# Reshaping a minibinder against an Entotheonella ABM domain

The surface covered by this binder consists of a helical stretch of the target, the loop that follows it and a neighbouring strand. It is largely polar, with many charged side chains and some exposed backbone. The target is an ABM domain-containing protein from Entotheonella, possibly just one domain of it, and the binder is a helical minibinder of 69 residues.

Target sequence: MAVRIIVTMDAVPGKRDALAEAFNAICPEVEQEPGCQQYEMHQSLAHPNRLVLLEKWDDEASLKVHQERMSERRANGFNADDYRAERWVERFVD

Starting binder: SSDQKAVDMARKFFEKAVSGGKGYLASAYLVVKMAEKNPAVRKAFTEEQIESLKKLVEENRDEIMEYFS

A model of the two together, with the target as the first chain:
Amino acid sequence: MAVRIIVTMDAVPGKRDALAEAFNAICPEVEQEPGCQQYEMHQSLAHPNRLVLLEKWDDEASLKVHQERMSERRANGFNADDYRAERWVERFVD
Amino acid sequence: SSDQKAVDMARKFFEKAVSGGKGYLASAYLVVKMAEKNPAVRKAFTEEQIESLKKLVEENRDEIMEYFS
């Protein structure tokens, strides 16, 4: 069953572009991961400091492999935390 | 040099983990994971420090993995 993930983020003031660039640098690679149907960053029109990452994965197993790969990216220098003030995650299973 | 960069990064994650601030659980997980894969990182921490982080990670594993999206 497909898994949809929605990650809403508010950037630290002045850091929206840095936060967006951090994700844009990895999005093409993540899109090539097994089972990735979508991994795409969006910006709120009404709240320009708010970014929304839309993810869709073929199943729980592909999502878990991605989460492990993301932890490895974080361990190797991927940095979103310094640019992100708030974060909310919503999960939906089809 | 690459080992020293990994050690420096792991120390920064450790400071975040003990602070209890935002992302402290994910930082704890990262220290444990880096120490498992890199002996230079493991040597940078005492057994007590590593075991404390492992306990925190095990108690919160599901919440932690959601952080890595």
């Amino acid at each position: 069953m497909a898994v949809r993930i929605i990650v809403t983020m508010d950037a630290v003031p002045g850091k929206r572009d840095a936060l967006a660039e951090a994700f844009n640098a990895i999005c093409p690679e993540v899109e090539q991961e097994p089972g990735c149907q979508q991994y795409e960053m969006h910006q709120s029109l009404a709240h320009p400091n708010r970014l929304v990452l839309l993810e869709k994965w073929d199943d729980e197993a592909s999502l878990k492999v991605h989460q492990e790969r993301m932890s490895e990216r974080r361990a190797n220098g991927f940095n979103a935390d310094d640019y992100r003030a708030e974060r909310w995650v919503e999960r939906f299973v089809d | 040099s690459s080992d020293q960069k990994a050690v420096d990064m792991a120390r920064k994650f450790f400071e975040k983990a003990v602070s209890g601030g935002k992302g402290y659980l994910a930082s704890a997980y990262l220290v444990v994971k880096m120490a498992e894969k890199n002996p230079a990182v493991r040597k940078a921490f005492t057994e007590e420090q590593i075991e404390s982080l492992k306990k925190l990670v095990e108690e919160n594993r599901d919440e932690i993995m959601e952080y890595f999206s």

All the structures and binding outcomes described here were computed, and none was measured.

In the starting model, the binder's second helix laid Y29, L30 and M34 along target S71, R74 and A75, while its K37 paired with target E72. At the binder's C-terminus, M65 through S69 reached target Y39, H66, Q67, M70, S71, R74, D81 and R87. Binder M9 lay against target A75 through G77, and binder K16 and K22 formed salt bridges with target D82 and E86.

Each candidate was made from the incumbent, the best design up to that point, and compared with it. Substitutions always refer to the binder.

## Y29L and E66R

The first candidate combined Y29L with E66R, and its predicted affinity fell sharply. Binder Y29, in the second helix, had hydrogen-bonded to target E68 and rested against target S71, and leucine has no hydroxyl for such a bond. Binder E66, in the last helix, had bonded to target R87 through its backbone, so an arginine there may have brought like charges together. The candidate could not be placed reliably on the target, and neither substitution could be singled out. The starting design remained the incumbent.

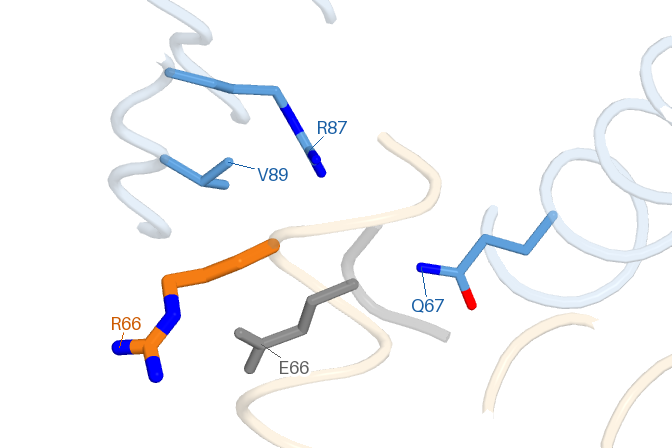
E66R near target Q67, R87 and V89, with the old side chain in gray, the new one in orange and target residues in blue. Each close-up shows one of several predicted models, with close polar atoms joined by dashes; a bond that most other predictions lack is treated as absent in the text.

## Y29A and F68L

Pairing Y29A with F68L also made the modelled interaction much weaker, and no dependable binding geometry emerged. Binder F68, in the C-terminal tail, had nestled among target Q67, M70, S71 and R74. Leucine is hydrophobic but lacks a broad, flat ring, while alanine at binder position 29 removed both ring and hydroxyl. Either loss could have mattered, and both substitutions were discarded.

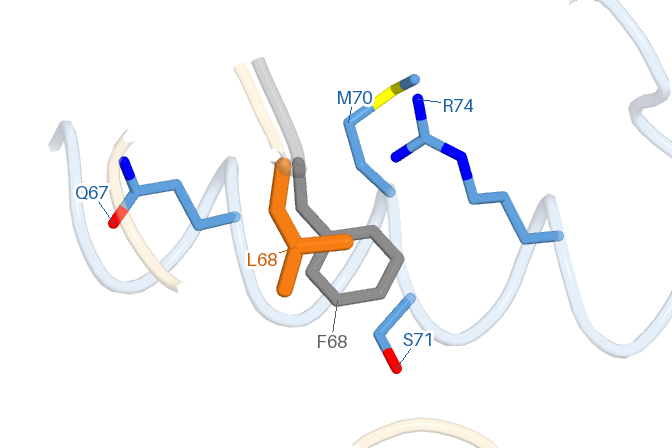
F68L among target Q67, M70, S71 and R74.

## K33L

With K33L, predicted affinity rose. The lysine, in the binder's second helix, had made no lasting contact with the target, whereas the leucine settled against target S71 and E72. Even polar residues have carbon atoms that a nonpolar neighbour can cover, and leucine probably extended the patch formed by binder L30 and M34. This candidate became the incumbent.

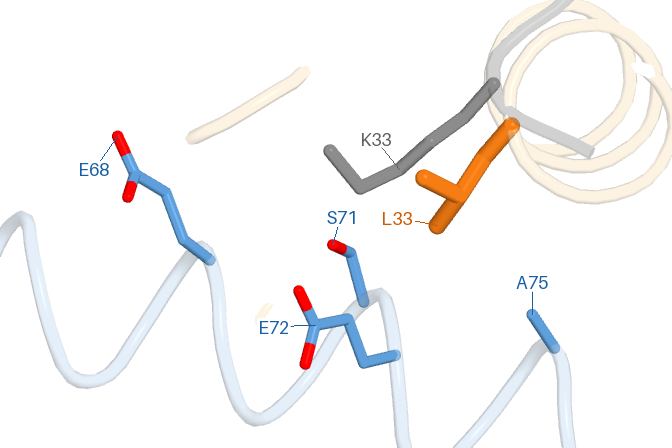
K33L beside target E68, S71, E72 and A75.

## Q49E

Q49E left predicted affinity essentially unchanged. Position 49 lay in the binder's last helix, away from the interface, and neither glutamine nor glutamate engaged the target. The added charge apparently had little to act on, and the substitution was not kept.

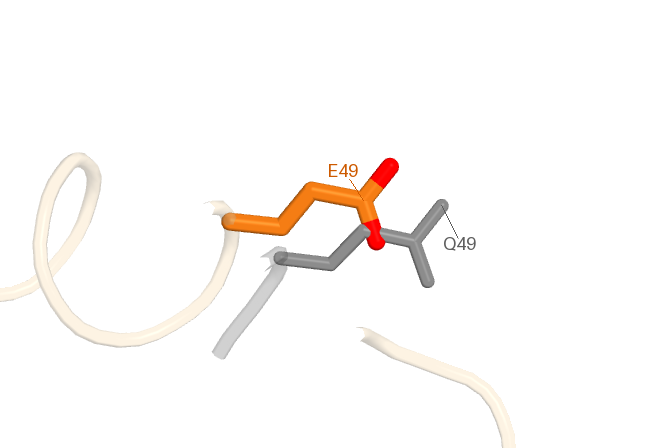
Q49E, with no target residue near enough to be drawn.

## K16R and E66L

The candidate carrying K16R and E66L was expected to bind about as well as the incumbent. In the binder's first helix, K16 had by now only grazed target D82, and the longer arginine formed a salt bridge with it. Leucine at binder position 66 preserved the backbone hydrogen bond to target R87, a bond that needs no particular side chain. Meanwhile, binder M65 lost its contact with target E68. These changes may have cancelled out or simply been minor, and neither substitution was carried forward.

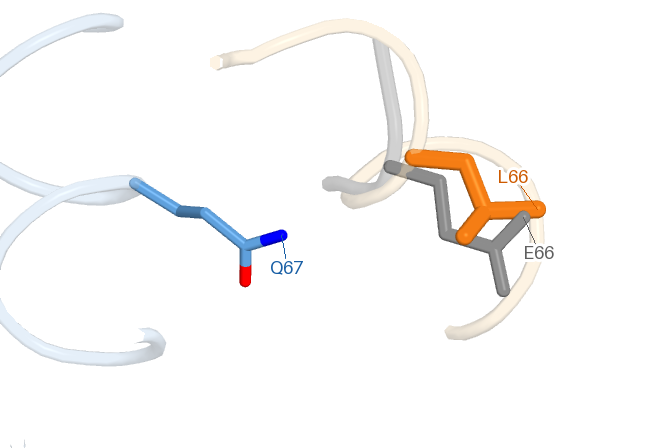
E66L beside target Q67.

## L33H and K37N

Introducing L33H together with K37N weakened the modelled interaction. Where binder L33 had fitted against target S71 and E72, histidine only brushed E72 and A75. One turn along the helix, binder K37 had been in marginal contact with target E72, and the shorter, neutral asparagine had no stable partner. A new hydrogen bond from binder K22 to the backbone of target A85 did not make up the difference. Losing the leucine was a plausible cause, although the paired change left that unproven. The incumbent stayed.

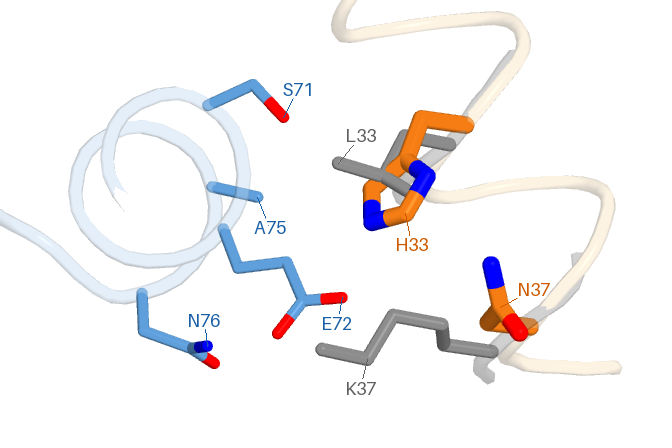
L33H and K37N near target S71, E72, A75 and N76.

## F68Q

F68Q caused a steep fall in predicted affinity and left the binder's placement uncertain. This time the phenylalanine was changed alone. Its ring had covered target M70 and adjoining parts of Q67, S71 and R74, a site that a flexible, polar amide would probably fill poorly. Phenylalanine was retained.

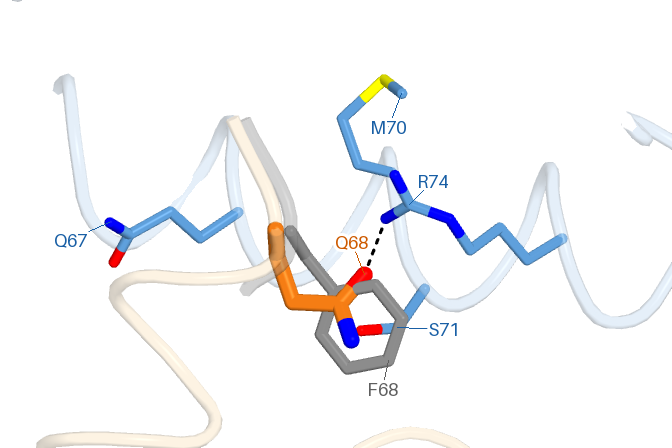
F68Q among target Q67, M70, S71 and R74.

## D8N and M9L

D8N and M9L together gave a candidate expected to be a stronger binder. Both lay in the binder's first helix, where position 8 had no sustained target contact before or after. Binder M9 had lain against target A75 and G77, while the leucine only skimmed R74, A75 and G77. Nearby, binder K16 gained a salt bridge with target D81.

Closer packing at position 9 was therefore an unlikely explanation. Removing a negative charge near the target's acidic D81 and D82 may have helped, as may a small shift of the helix, but the two substitutions were never separated. Both joined L33 in the new incumbent.

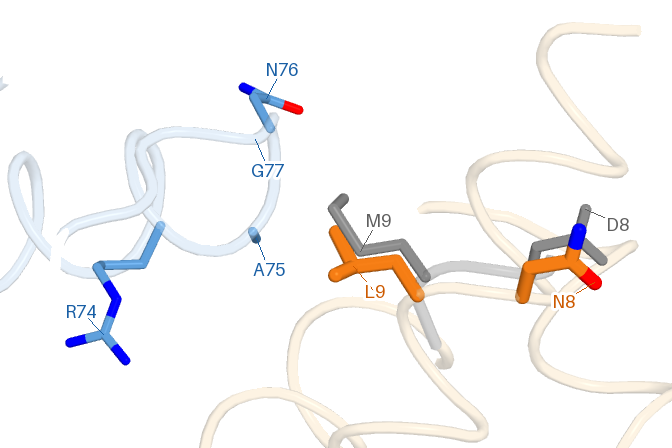
M9L and D8N near target R74, A75, N76 and G77.

## K16H

Predicted affinity held about level with K16H. The histidine, shorter and mostly uncharged, gave up the lysine's salt bridge with target D81 and found no replacement. Binder Y67 also lost its hydrogen bond to target D81 and its backbone bond to target R87. These polar links seemed to contribute little overall, perhaps because water competes well for exposed groups. With no gain from the change, K16 stayed.

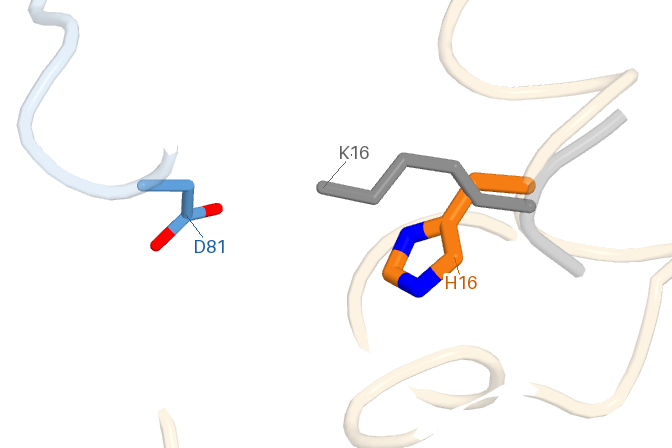
K16H near target D81.

## K37F and S69N

The modelled interaction became far weaker with K37F and S69N, and the complex could not be predicted with confidence. Binder K37 had lightly touched target E72, an unpromising neighbour for a bulky nonpolar ring. Binder S69, the terminal residue, had made backbone hydrogen bonds to target Y39 and H66. Asparagine could make those in principle, but its larger side chain may have crowded the site. The cause remained unresolved, and the pair was dropped.

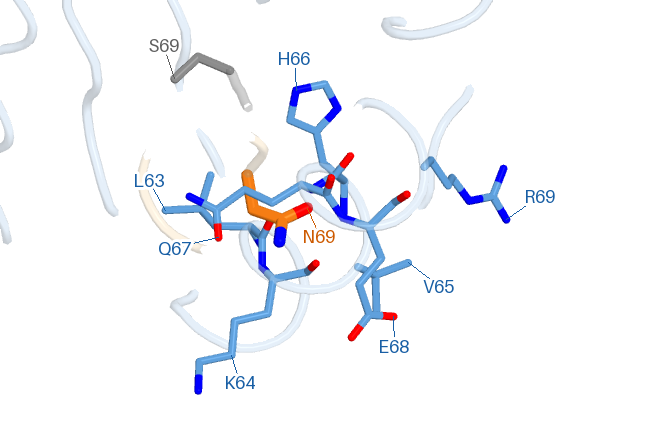
S69N, laid onto the earlier design's pose, beside target residues L63 through R69, including H66 and Q67.

## L30Y

L30Y was expected to be a much weaker binder. Leucine 30, in the binder's second helix, had sat against target S71, R74 and A75. The variant had no reliable bound arrangement to inspect, but a long, rigid tyrosine may have been too large for a spot where the helices met closely. The incumbent was unchanged.

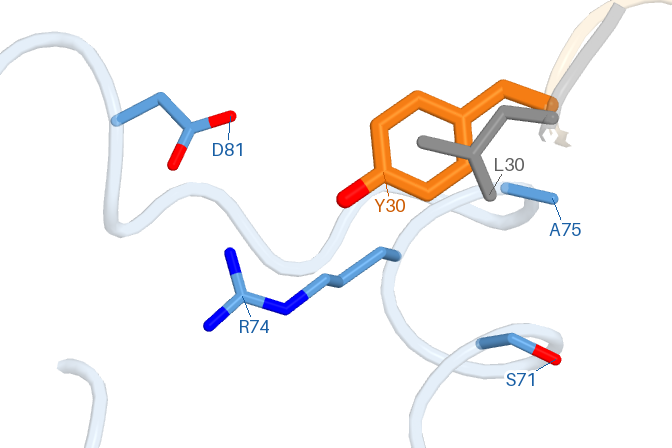
L30Y near target S71, R74, A75 and D81.

## F68W

Predicted affinity dropped a long way with F68W, which also yielded no trustworthy complex. Tryptophan kept the aromatic character of binder F68 but brought a larger ring system to the site between target Q67, M70, S71 and R74. Alongside the glutamine result, this suggested that the site selected for shape as well as nonpolar surface. The substitution was set aside.

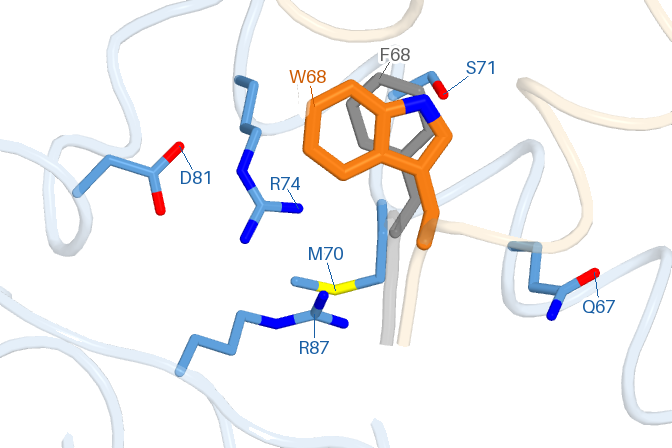
F68W with target Q67, M70, S71, R74, D81 and R87.

## L30E

L30E greatly weakened the modelled interaction, leaving the binding mode unresolved. Although target R74 offered a nearby positive charge, the leucine had also covered target S71 and A75, and burying a carboxylate there would probably be costly. Both this and the tyrosine result were consistent with a need for a compact hydrophobic side chain, so binder L30 stayed.

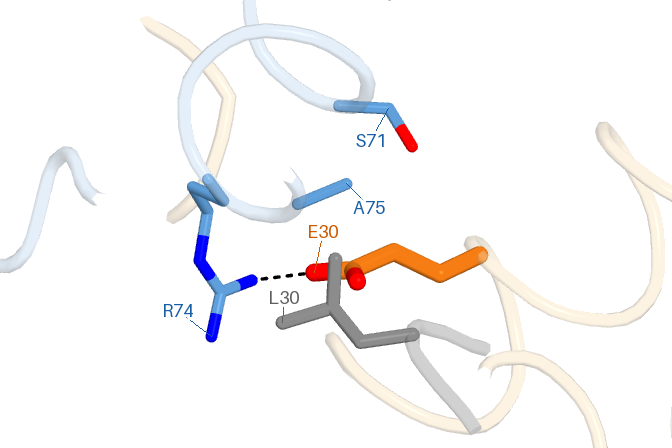
L30E beside target S71, R74 and A75.

## F68E

With F68E, predicted affinity again fell heavily, and no convincing placement was found. Glutamate might have paired with target R74, but it removed the ring that had lain against that residue and target Q67, M70 and S71. As with glutamine, a polar group appeared to be a poor replacement for the well-fitted phenylalanine, which was kept.

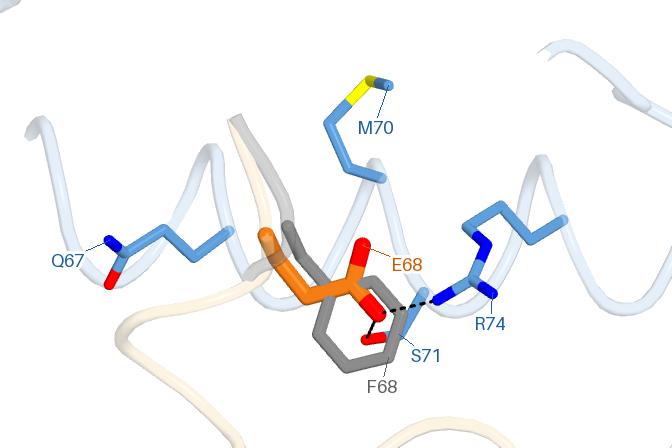
F68E among target Q67, M70, S71 and R74.

## M65A

M65A made the modelled interaction much weaker. At the end of the binder's last helix, alanine maintained the backbone hydrogen bond to target Q67 but lost the methionine's side-chain contact with target Q67 and E68. Binder K16 and Y67 also lost their links to target D81. Because those same links had vanished harmlessly with K16H, the missing methionine bulk was the likelier explanation. M65 remained in the incumbent.

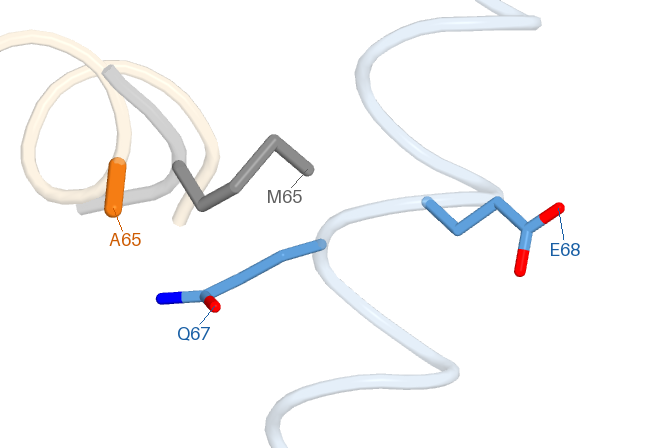
M65A beside target Q67 and E68.

## Y67S

The Y67S candidate was expected to be a stronger binder. Binder Y67, just before the tail, had hydrogen-bonded to target D81 and leaned against target R87, to which its backbone also bonded. Serine kept only the backbone bond. Elsewhere, binder K22 gained a hydrogen bond to the backbone of target A85, and binder M65 lost its backbone bond to target Q67. These contacts did not readily explain the gain, though a smaller side chain may have let the binder settle more comfortably. The candidate became the incumbent.

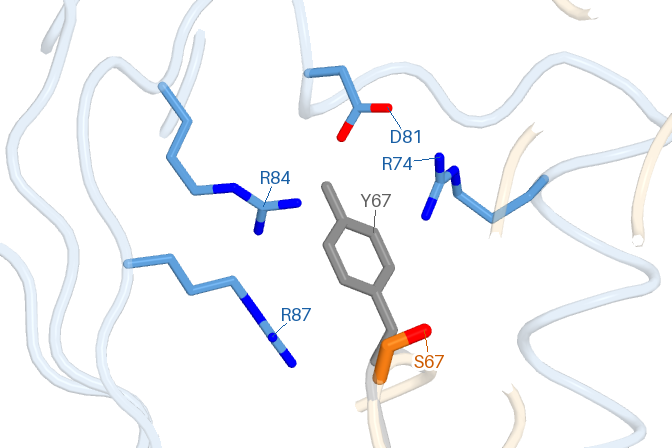
Y67S near target R74, D81, R84 and R87.

## The final design

The best design carried D8N, M9L, K33L and Y67S. Its predicted affinity was far higher than that of the starting binder, and its interface was modelled with confidence.

Final binder: SSDQKAVNLARKFFEKAVSGGKGYLASAYLVVLMAEKNPAVRKAFTEEQIESLKKLVEENRDEIMESFS

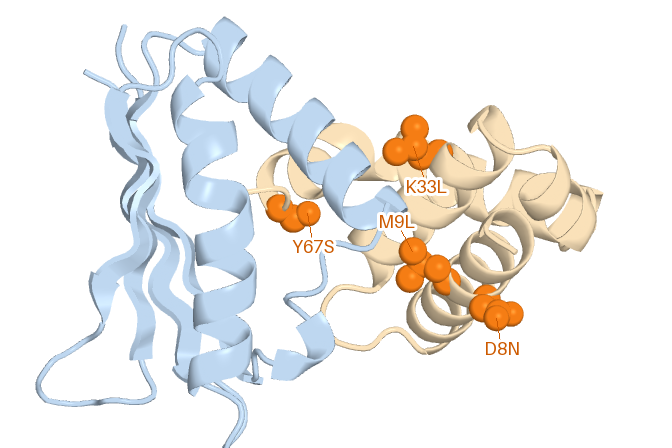
The final complex, with the target in pale blue, the binder in pale orange and the side chains that differ from the start as orange spheres.

## What this target wants from a binder

The predictions favor close nonpolar packing along the target helix from Q67 to A75. On the binder, that means phenylalanine at 68 against target M70 and its neighbours, leucine at 30 against S71, R74 and A75, leucine at 33 against S71 and E72, and methionine at 65 against Q67 and E68. Binder Y29 and M34 flanked this patch, but Y29 was only changed in pairs and M34 was never varied.

Around that core, the predictions favor a small serine over tyrosine at binder position 67, and N8 with L9 as a pair. The final model had backbone bonds from binder S67 to target R87 and from binder S69 to target Y39 and H66. Binder K12, K16, K22 and K37 formed salt bridges with target D82, D81, E86 and E72, respectively, although the one from K16 appeared dispensable.

The changes to avoid, on these predictions, are larger rings or acidic side chains at binder positions 30 and 68, glutamine at 68, and trimming M65 to alanine. Despite the target's many charges, the models rewarded a good fit against its helix more consistently than any individual polar bond.